Designing a minibinder against an alphaproteobacterial sulfurtransferase

An arginine stands near the start of a helix, just beyond a short cysteine-bearing loop, in this sulfurtransferase from Alphaproteobacteria. The site around it also takes in a tryptophan, several more arginines and a long, largely hydrophobic helix near the target's N-terminus. The binder is an 87-residue protein with three helices. Every structure and every effect on binding described here is computed, and none is measured.

The target sequence is: MNDPSAVSGAFGMPKFIARSVIAFLCLMLHVSASQAEPTIIDAPTAHQMQQEGSVTLIDIRRPSEWRDTGIAKGARTITMHDPEGQTGFLTAIIAGVDGDKTAPIALICASGVRSTWASAFLTQNGFTQVMNVKEGMLGRGSLRGWMKQNLPLDPAPAEN

The starting binder is: SMTKKQKELVAELDELMKELKSRVKNTPKDKLLQVKQATSMDVADKTEDIEQLVDKATTPEELEKILELLIQIFKDVFKKWDEILAQ

Folding the sequences together gives this model.
């Protein structure tokens, strides 16, 4: 374990603390994982599977984020941030797979926090083939993400 | 090194983390499950937003704001927790 005071510069200690608090919050407030834990896949694998038709790739970010970056090529856009909360999100995902909870789906967000939550949430609600593109669109730390790996993009969907 | 304000915010976060740990230990399991179900989506959303802010931060003031946002997440969670326990 690295000494927190040895992290780079004057900003290293506060950033380390912030990330540690985030990890603590996520750990303490998530429901324990079941035996059917979602599979983590990297962005190039998700891209290949989408091209082959072996997965429905779903971008769960806010519409403003889609407009800001575009979306992963071939992705469906189903925001986690539904006005009806987690019930609305679940309903939208079910509709997106035509009611088939056995359909293989891969979830992508900005940097993996939302998609990690969403993967567990959908698995707990009966989805049997949930994959988590944990590195996201933007990456974080050593994880490069969809965009830094120059994987192809589609434009954001029209607002209506 | 951290600023005086940053040290104050970190001390507050330390107390909030102790409080969260205590609540998880002392809340009956059925109520704890309700709390987790009611808060986990919002926590995931807000912490991912904060992760992105941490990555971009270049000033002490931005880092202080980040710590304040984390404090607010705890306060919002505890407010919901108290509501669920009162049912």

Each round makes one mutation in the parent sequence, meaning the best design up to that point, and compares the result with it.

1. What is the expected effect of changing aspartate 45 to glutamate? In the binder's second helix, Asp45 forms a salt bridge with the target's Arg62 and rests against His81. The mutation is expected to enhance binding. Glu45 gives up the salt bridge but lies against both Met80 and His81, while the binder's Glu51 gains a hydrogen bond to the target's Ser111. The extra methylene probably lets the side chain cover more of this surface. Glu45 is carried forward.

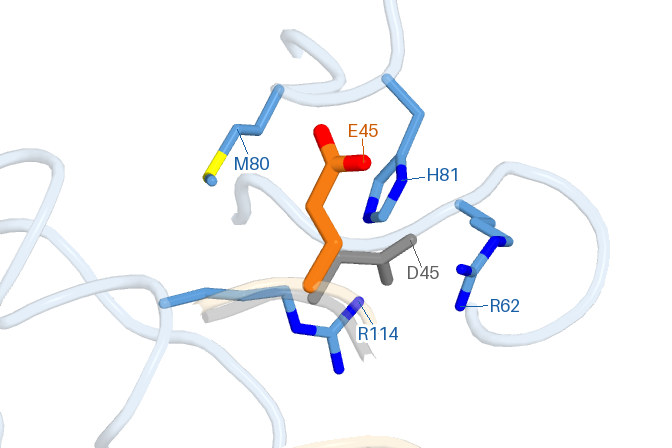
Aspartate 45 to glutamate beside Arg62, Met80, His81 and Arg114, with the old side chain gray, the new one orange and target residues blue. In every panel, a dashed line is a polar contact in that particular model; the text follows the consensus of the predictions, so the two can differ.

2. How does glutamate 48 to tyrosine stack up against the parent sequence? Glu48, also in the second helix, hydrogen-bonds to the target's backbone at Ser111, Gly112 and Arg114 and to the Ser111 side chain, and forms a salt bridge with Arg114. The variant falls far behind in predicted binding. Tyr48 hydrogen-bonds to the target's Glu65 and Arg114, but the backbone bonds and salt bridge are gone. A loop leading into a helix typically offers backbone NH groups that cradle an anion, and a bulky neutral ring seems a poor substitute.

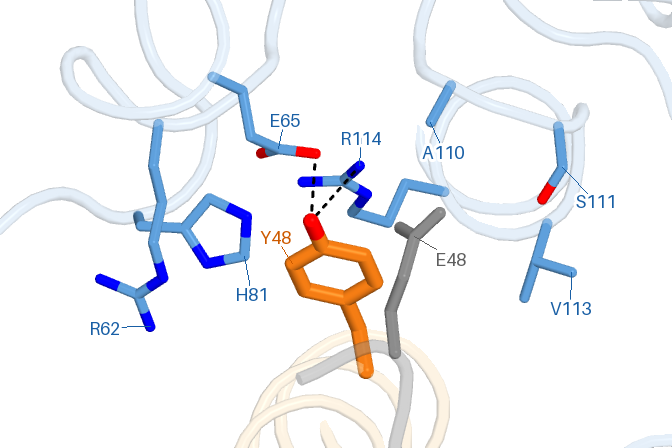
Glutamate 48 to tyrosine, with the target's Arg62, Glu65, His81, Ala110, Ser111, Val113 and Arg114.

3. Would you expect glutamate 48 to lysine to destabilise the complex? The parent's glutamate again starts out held by the target's Ser111 loop and Arg114. Yes, the modelled complex is greatly destabilised. Lys48 finds no consistent contact with the target, and the binder's Ser40 loses its hydrogen bond to Trp117. A positive charge is probably repelled by Arg114, and an ammonium group cannot accept hydrogen bonds from the backbone.

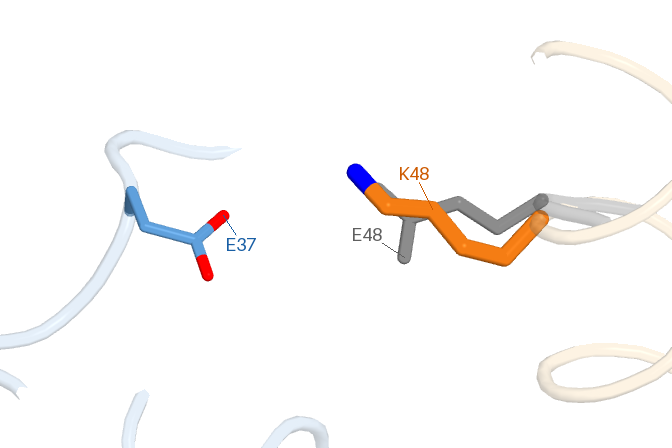
Glutamate 48 to lysine, with the old binder overlaid on the new pose and the target's Glu37 drawn.

4. Does leucine 70 to valine favour binding or disfavour it? Leu70, in the third helix, sits against Ala18 and Val21 of the target's hydrophobic helix. Neither, the prediction suggests, so the parent sequence stays. The shorter Val70 only grazes Ala18, Val21 and Ile22. Nearby contacts are redistributed: the binder's Leu13 and Ile73 leave Val21 and Leu25, while its Met17, Leu20 and Val43 take up contacts with those target residues. This broad hydrophobic face may be able to repack around a small loss.

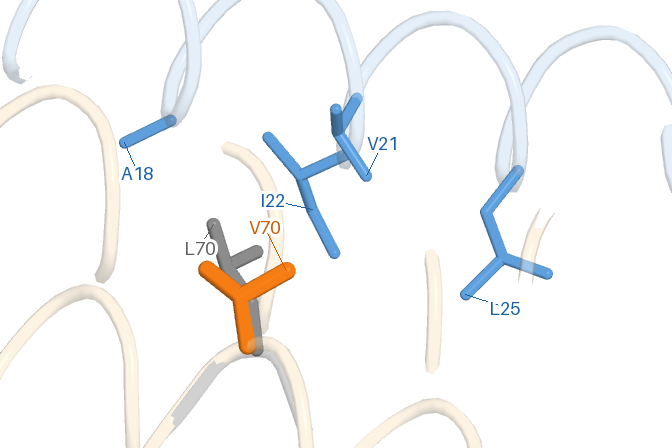
Leucine 70 to valine, with the target's Ala18, Val21, Ile22 and Leu25.

5. What should serine 40 to isoleucine do to binding? Ser40, in the second helix, makes a hydrogen bond to the target's Trp117. The mutation is expected to diminish binding sharply. Ile40 touches the tryptophan but has no hydroxyl to bond with it. The binder's neighbouring contacts shift too, with Met41 trading Gly85 for Phe89 and Glu45 trading Met80 for Arg62. The likely explanation is that a larger, branched side chain both removes the polar contact and nudges the helix out of place.

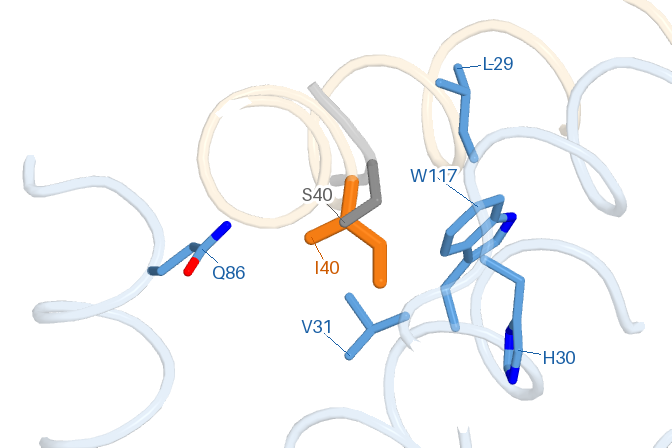
Serine 40 to isoleucine, with the target's Leu29, His30, Val31, Gln86 and Trp117.

6. How does valine 54 to tyrosine compare with the parent sequence? Late in the second helix, Val54 lies against the target's Lys15 and Arg19, and its backbone hydrogen-bonds to Lys15. The variant comes out behind in predicted binding. Tyr54 keeps those contacts, reaches Ala18 and adds a hydrogen bond to the Lys15 backbone. Elsewhere, the binder's Met2 loses Ile17 and its Glu51 loses Ser111. Making room for the ring may cost more than it gains, though the contacts do not settle the matter.

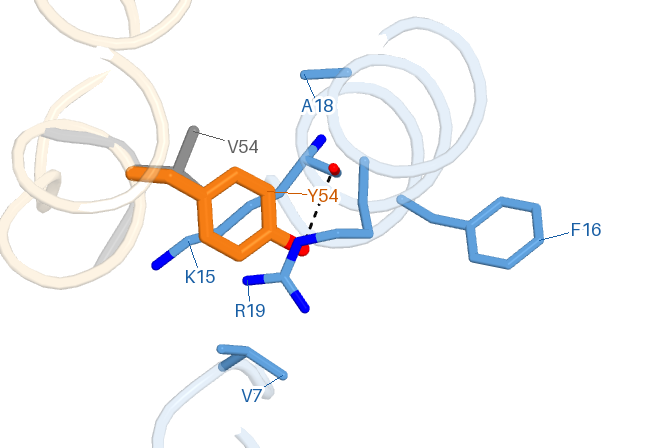
Valine 54 to tyrosine, with the target's Val7, Lys15, Phe16, Ala18 and Arg19.

7. Is valine 10 to threonine likely to destabilise the complex? Val10, in the first helix, touches the target's Ile17. No, the complex is predicted to be stabilised, and Thr10 joins the parent sequence. Threonine has nearly the same shape as valine, with a hydroxyl in place of a methyl, and it touches the same isoleucine. No new interaction appears, so the contacts leave this gain unexplained.

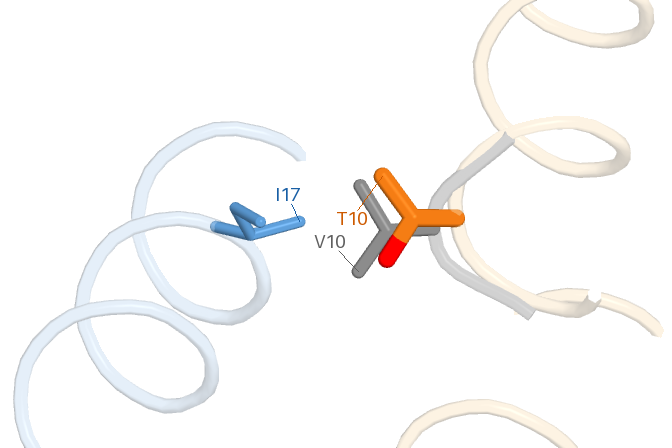
Valine 10 to threonine, with the target's Ile17.

8. Is binding favoured or disfavoured by phenylalanine 74 to leucine? From the third helix, Phe74 spans the target's Val21, Phe24 and Leu25. The prediction strongly disfavours the mutation. Leu74 retains only Leu25, and the binder's neighbouring Ile73 loses its own contact with that residue. The broad aromatic ring probably fills a space against the hydrophobic helix that leucine cannot, even though leucine is also nonpolar.

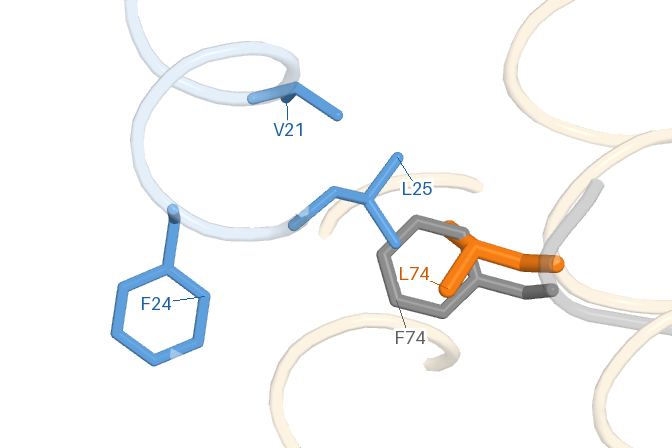
Phenylalanine 74 to leucine, with the target's Val21, Phe24 and Leu25.

9. What effect is expected from threonine 39 to leucine? Thr39, in the second helix, only brushes the target's Leu29. Binding is expected to be much weaker. Leu39 makes no lasting contact with the target. The binder's Val43 and Trp81 gain contacts with Leu29, while its Lys21 loses Phe24. These small shifts do not account for so large a drop.

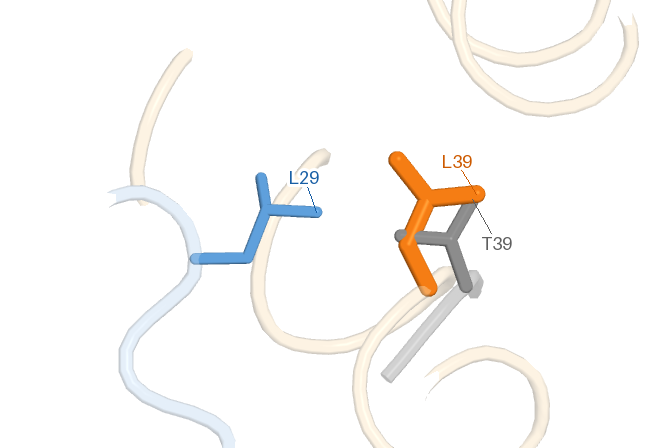
Threonine 39 to leucine, with the target's Leu29.

10. Where does glutamate 45 to aspartate stand against the parent sequence? Glu45 lies against the target's Met80 and His81, and the mutation restores the starting residue, now alongside Thr10. It falls behind in predicted binding, so Glu45 stays. Asp45 recovers the salt bridge with Arg62 and keeps His81, but no longer reaches Met80. This agrees with round 1 and suggests that the longer reach is worth more here than that ion pair.

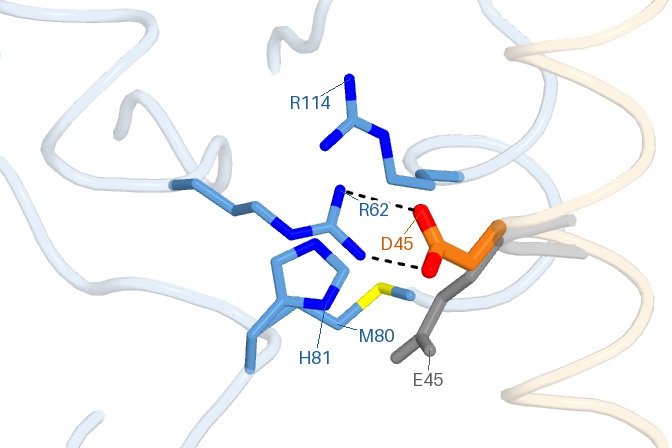
Glutamate 45 to aspartate, with the target's Arg62, Met80, His81 and Arg114.

11. Would threonine 39 to aspartate be expected to destabilise the complex? The parent's threonine has only its glancing contact with the target's Leu29. Yes, the modelled complex is less stable, though the drop is smaller than with leucine. Asp39 has no stable target contact, and the binder's Lys21 again loses Phe24. Since both a nonpolar and a charged replacement fare worse, threonine may help position the binder's own helices, but the contacts offer no clear cause.

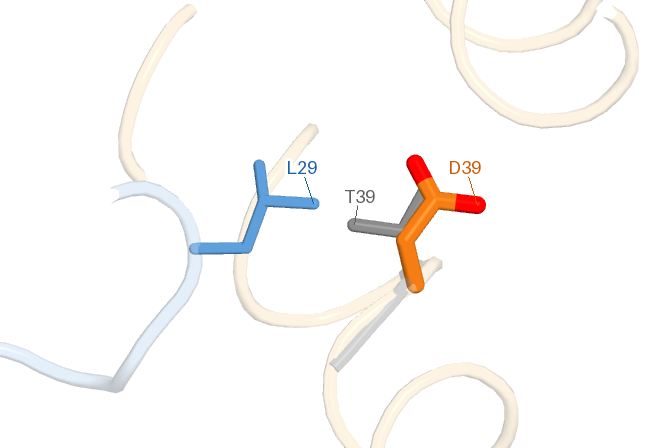
Threonine 39 to aspartate, with the target's Leu29.

12. Does glutamate 48 to aspartate work for binding or against it? Glu48 hydrogen-bonds to the target's Ser111, Gly112 and Arg114 and pairs with the arginine's charge. The prediction favours the mutation, and Asp48 is carried forward. It keeps the salt bridge and bonds to the backbone at Ser111, Val113 and Arg114. The binder's Glu51 also gains a salt bridge with Arg19 and a contact with Ile22, and its Val43 meets Leu29. The shorter side chain plausibly seats a carboxylate in the same pocket while letting the rest of the helix settle more closely.

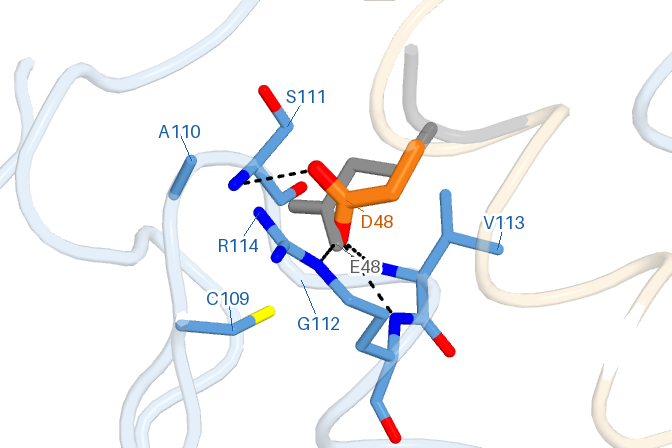
Glutamate 48 to aspartate, with the target's Cys109, Ala110, Ser111, Gly112, Val113 and Arg114.

13. What is methionine 17 to isoleucine expected to do? Met17, in the first helix, rests on the target's Phe24. It is expected to have essentially no effect on binding, and methionine is retained. Ile17 touches the same ring, and the binder's Leu33 picks up a contact with Val31. Either nonpolar side chain seems able to do the job.

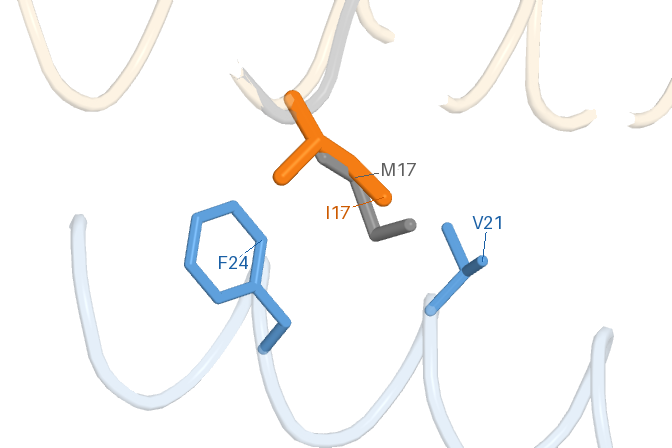
Methionine 17 to isoleucine, with the target's Val21 and Phe24.

14. How does glutamate 51 to glutamine measure up to the parent sequence? Glu51, in the second helix, forms salt bridges with the target's Arg19 and Arg140 and touches Ile22. The variant trails in predicted binding. Gln51 merely rests against Arg140, and the binder's Lys36 loses a hydrogen bond to the His30 backbone. Because glutamine is nearly the same size, the missing charge between the arginines is the likely cause.

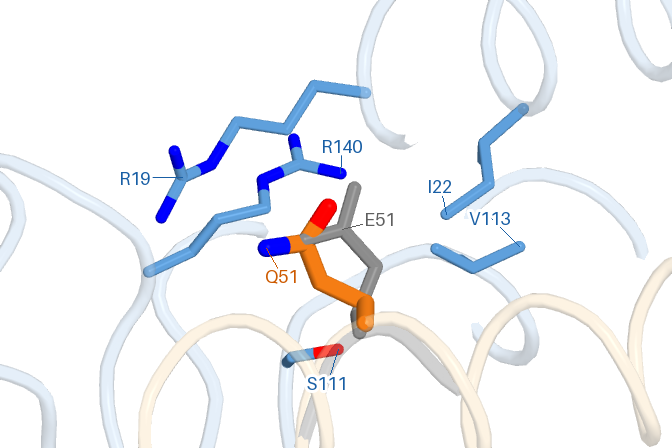
Glutamate 51 to glutamine, with the target's Arg19, Ile22, Ser111, Val113 and Arg140.

15. Would you expect aspartate 48 to asparagine to destabilise the complex? Asp48 bonds to the target's backbone at Ser111, Val113 and Arg114 and forms a salt bridge with Arg114. Yes, a large destabilisation is predicted. Asn48 keeps only a simple contact with the arginine, and the binder's Lys36, Val43 and Ala44 lose contacts with His30, Leu29 and Trp117 respectively. An amide of almost identical size does not stand in for the acid, which suggests that the pocket needs the negative charge itself.

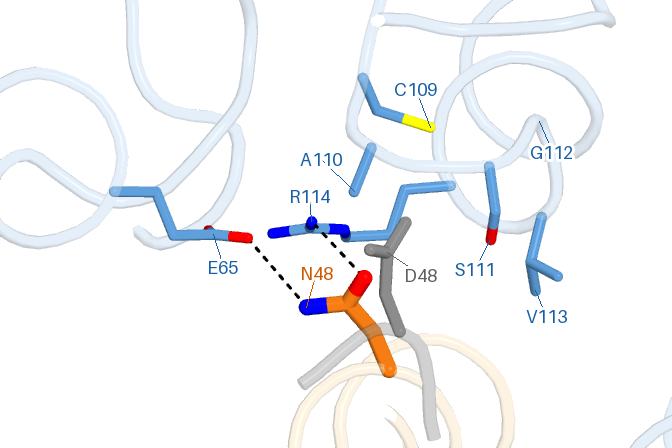
Aspartate 48 to asparagine, with the target's Glu65, Cys109, Ala110, Ser111, Gly112, Val113 and Arg114.

The best design is the one from round 12, which combines valine 10 to threonine, aspartate 45 to glutamate and glutamate 48 to aspartate. Its predicted binding is far better than that of the starting binder, and its interface is modelled with confidence.

Its sequence is: SMTKKQKELTAELDELMKELKSRVKNTPKDKLLQVKQATSMDVAEKTDDIEQLVDKATTPEELEKILELLIQIFKDVFKKWDEILAQ

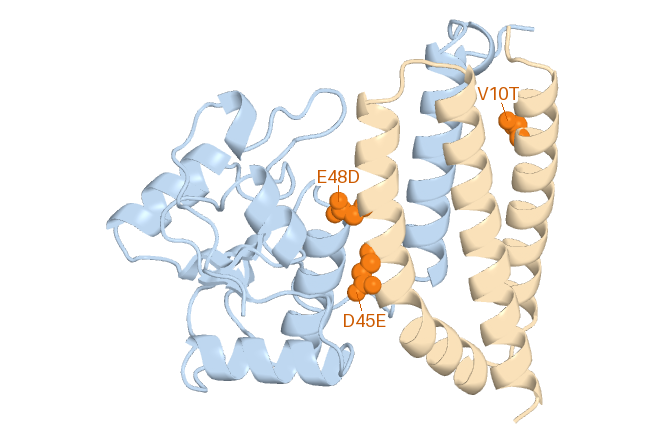
The whole final complex, with the target pale blue, the binder pale orange and side chains that differ from the start shown as orange spheres.

The predictions favour a binder that places a carboxylate against the target's Ser111 loop and Arg114. Binder position 48 supplies it, with aspartate preferred to glutamate and with amide, aromatic and positive replacements all very costly. Along the same helix, they favour a negative charge at 51 between Arg19 and Arg140, a glutamate at 45 that reaches Met80 and His81, and a small hydrogen-bonding serine at 40 beside Trp117.

Against the target's hydrophobic helix, the predictions favour the aromatic bulk of phenylalanine at binder position 74, while 17 and 70 tolerate the similar nonpolar residues tried. Threonine is preferred at 10 and 39, for reasons the contacts do not reveal. The changes to avoid, on these predictions, are removing the charge at 48 or 51, shrinking 74, and adding bulk such as isoleucine at 40 or tyrosine at 54.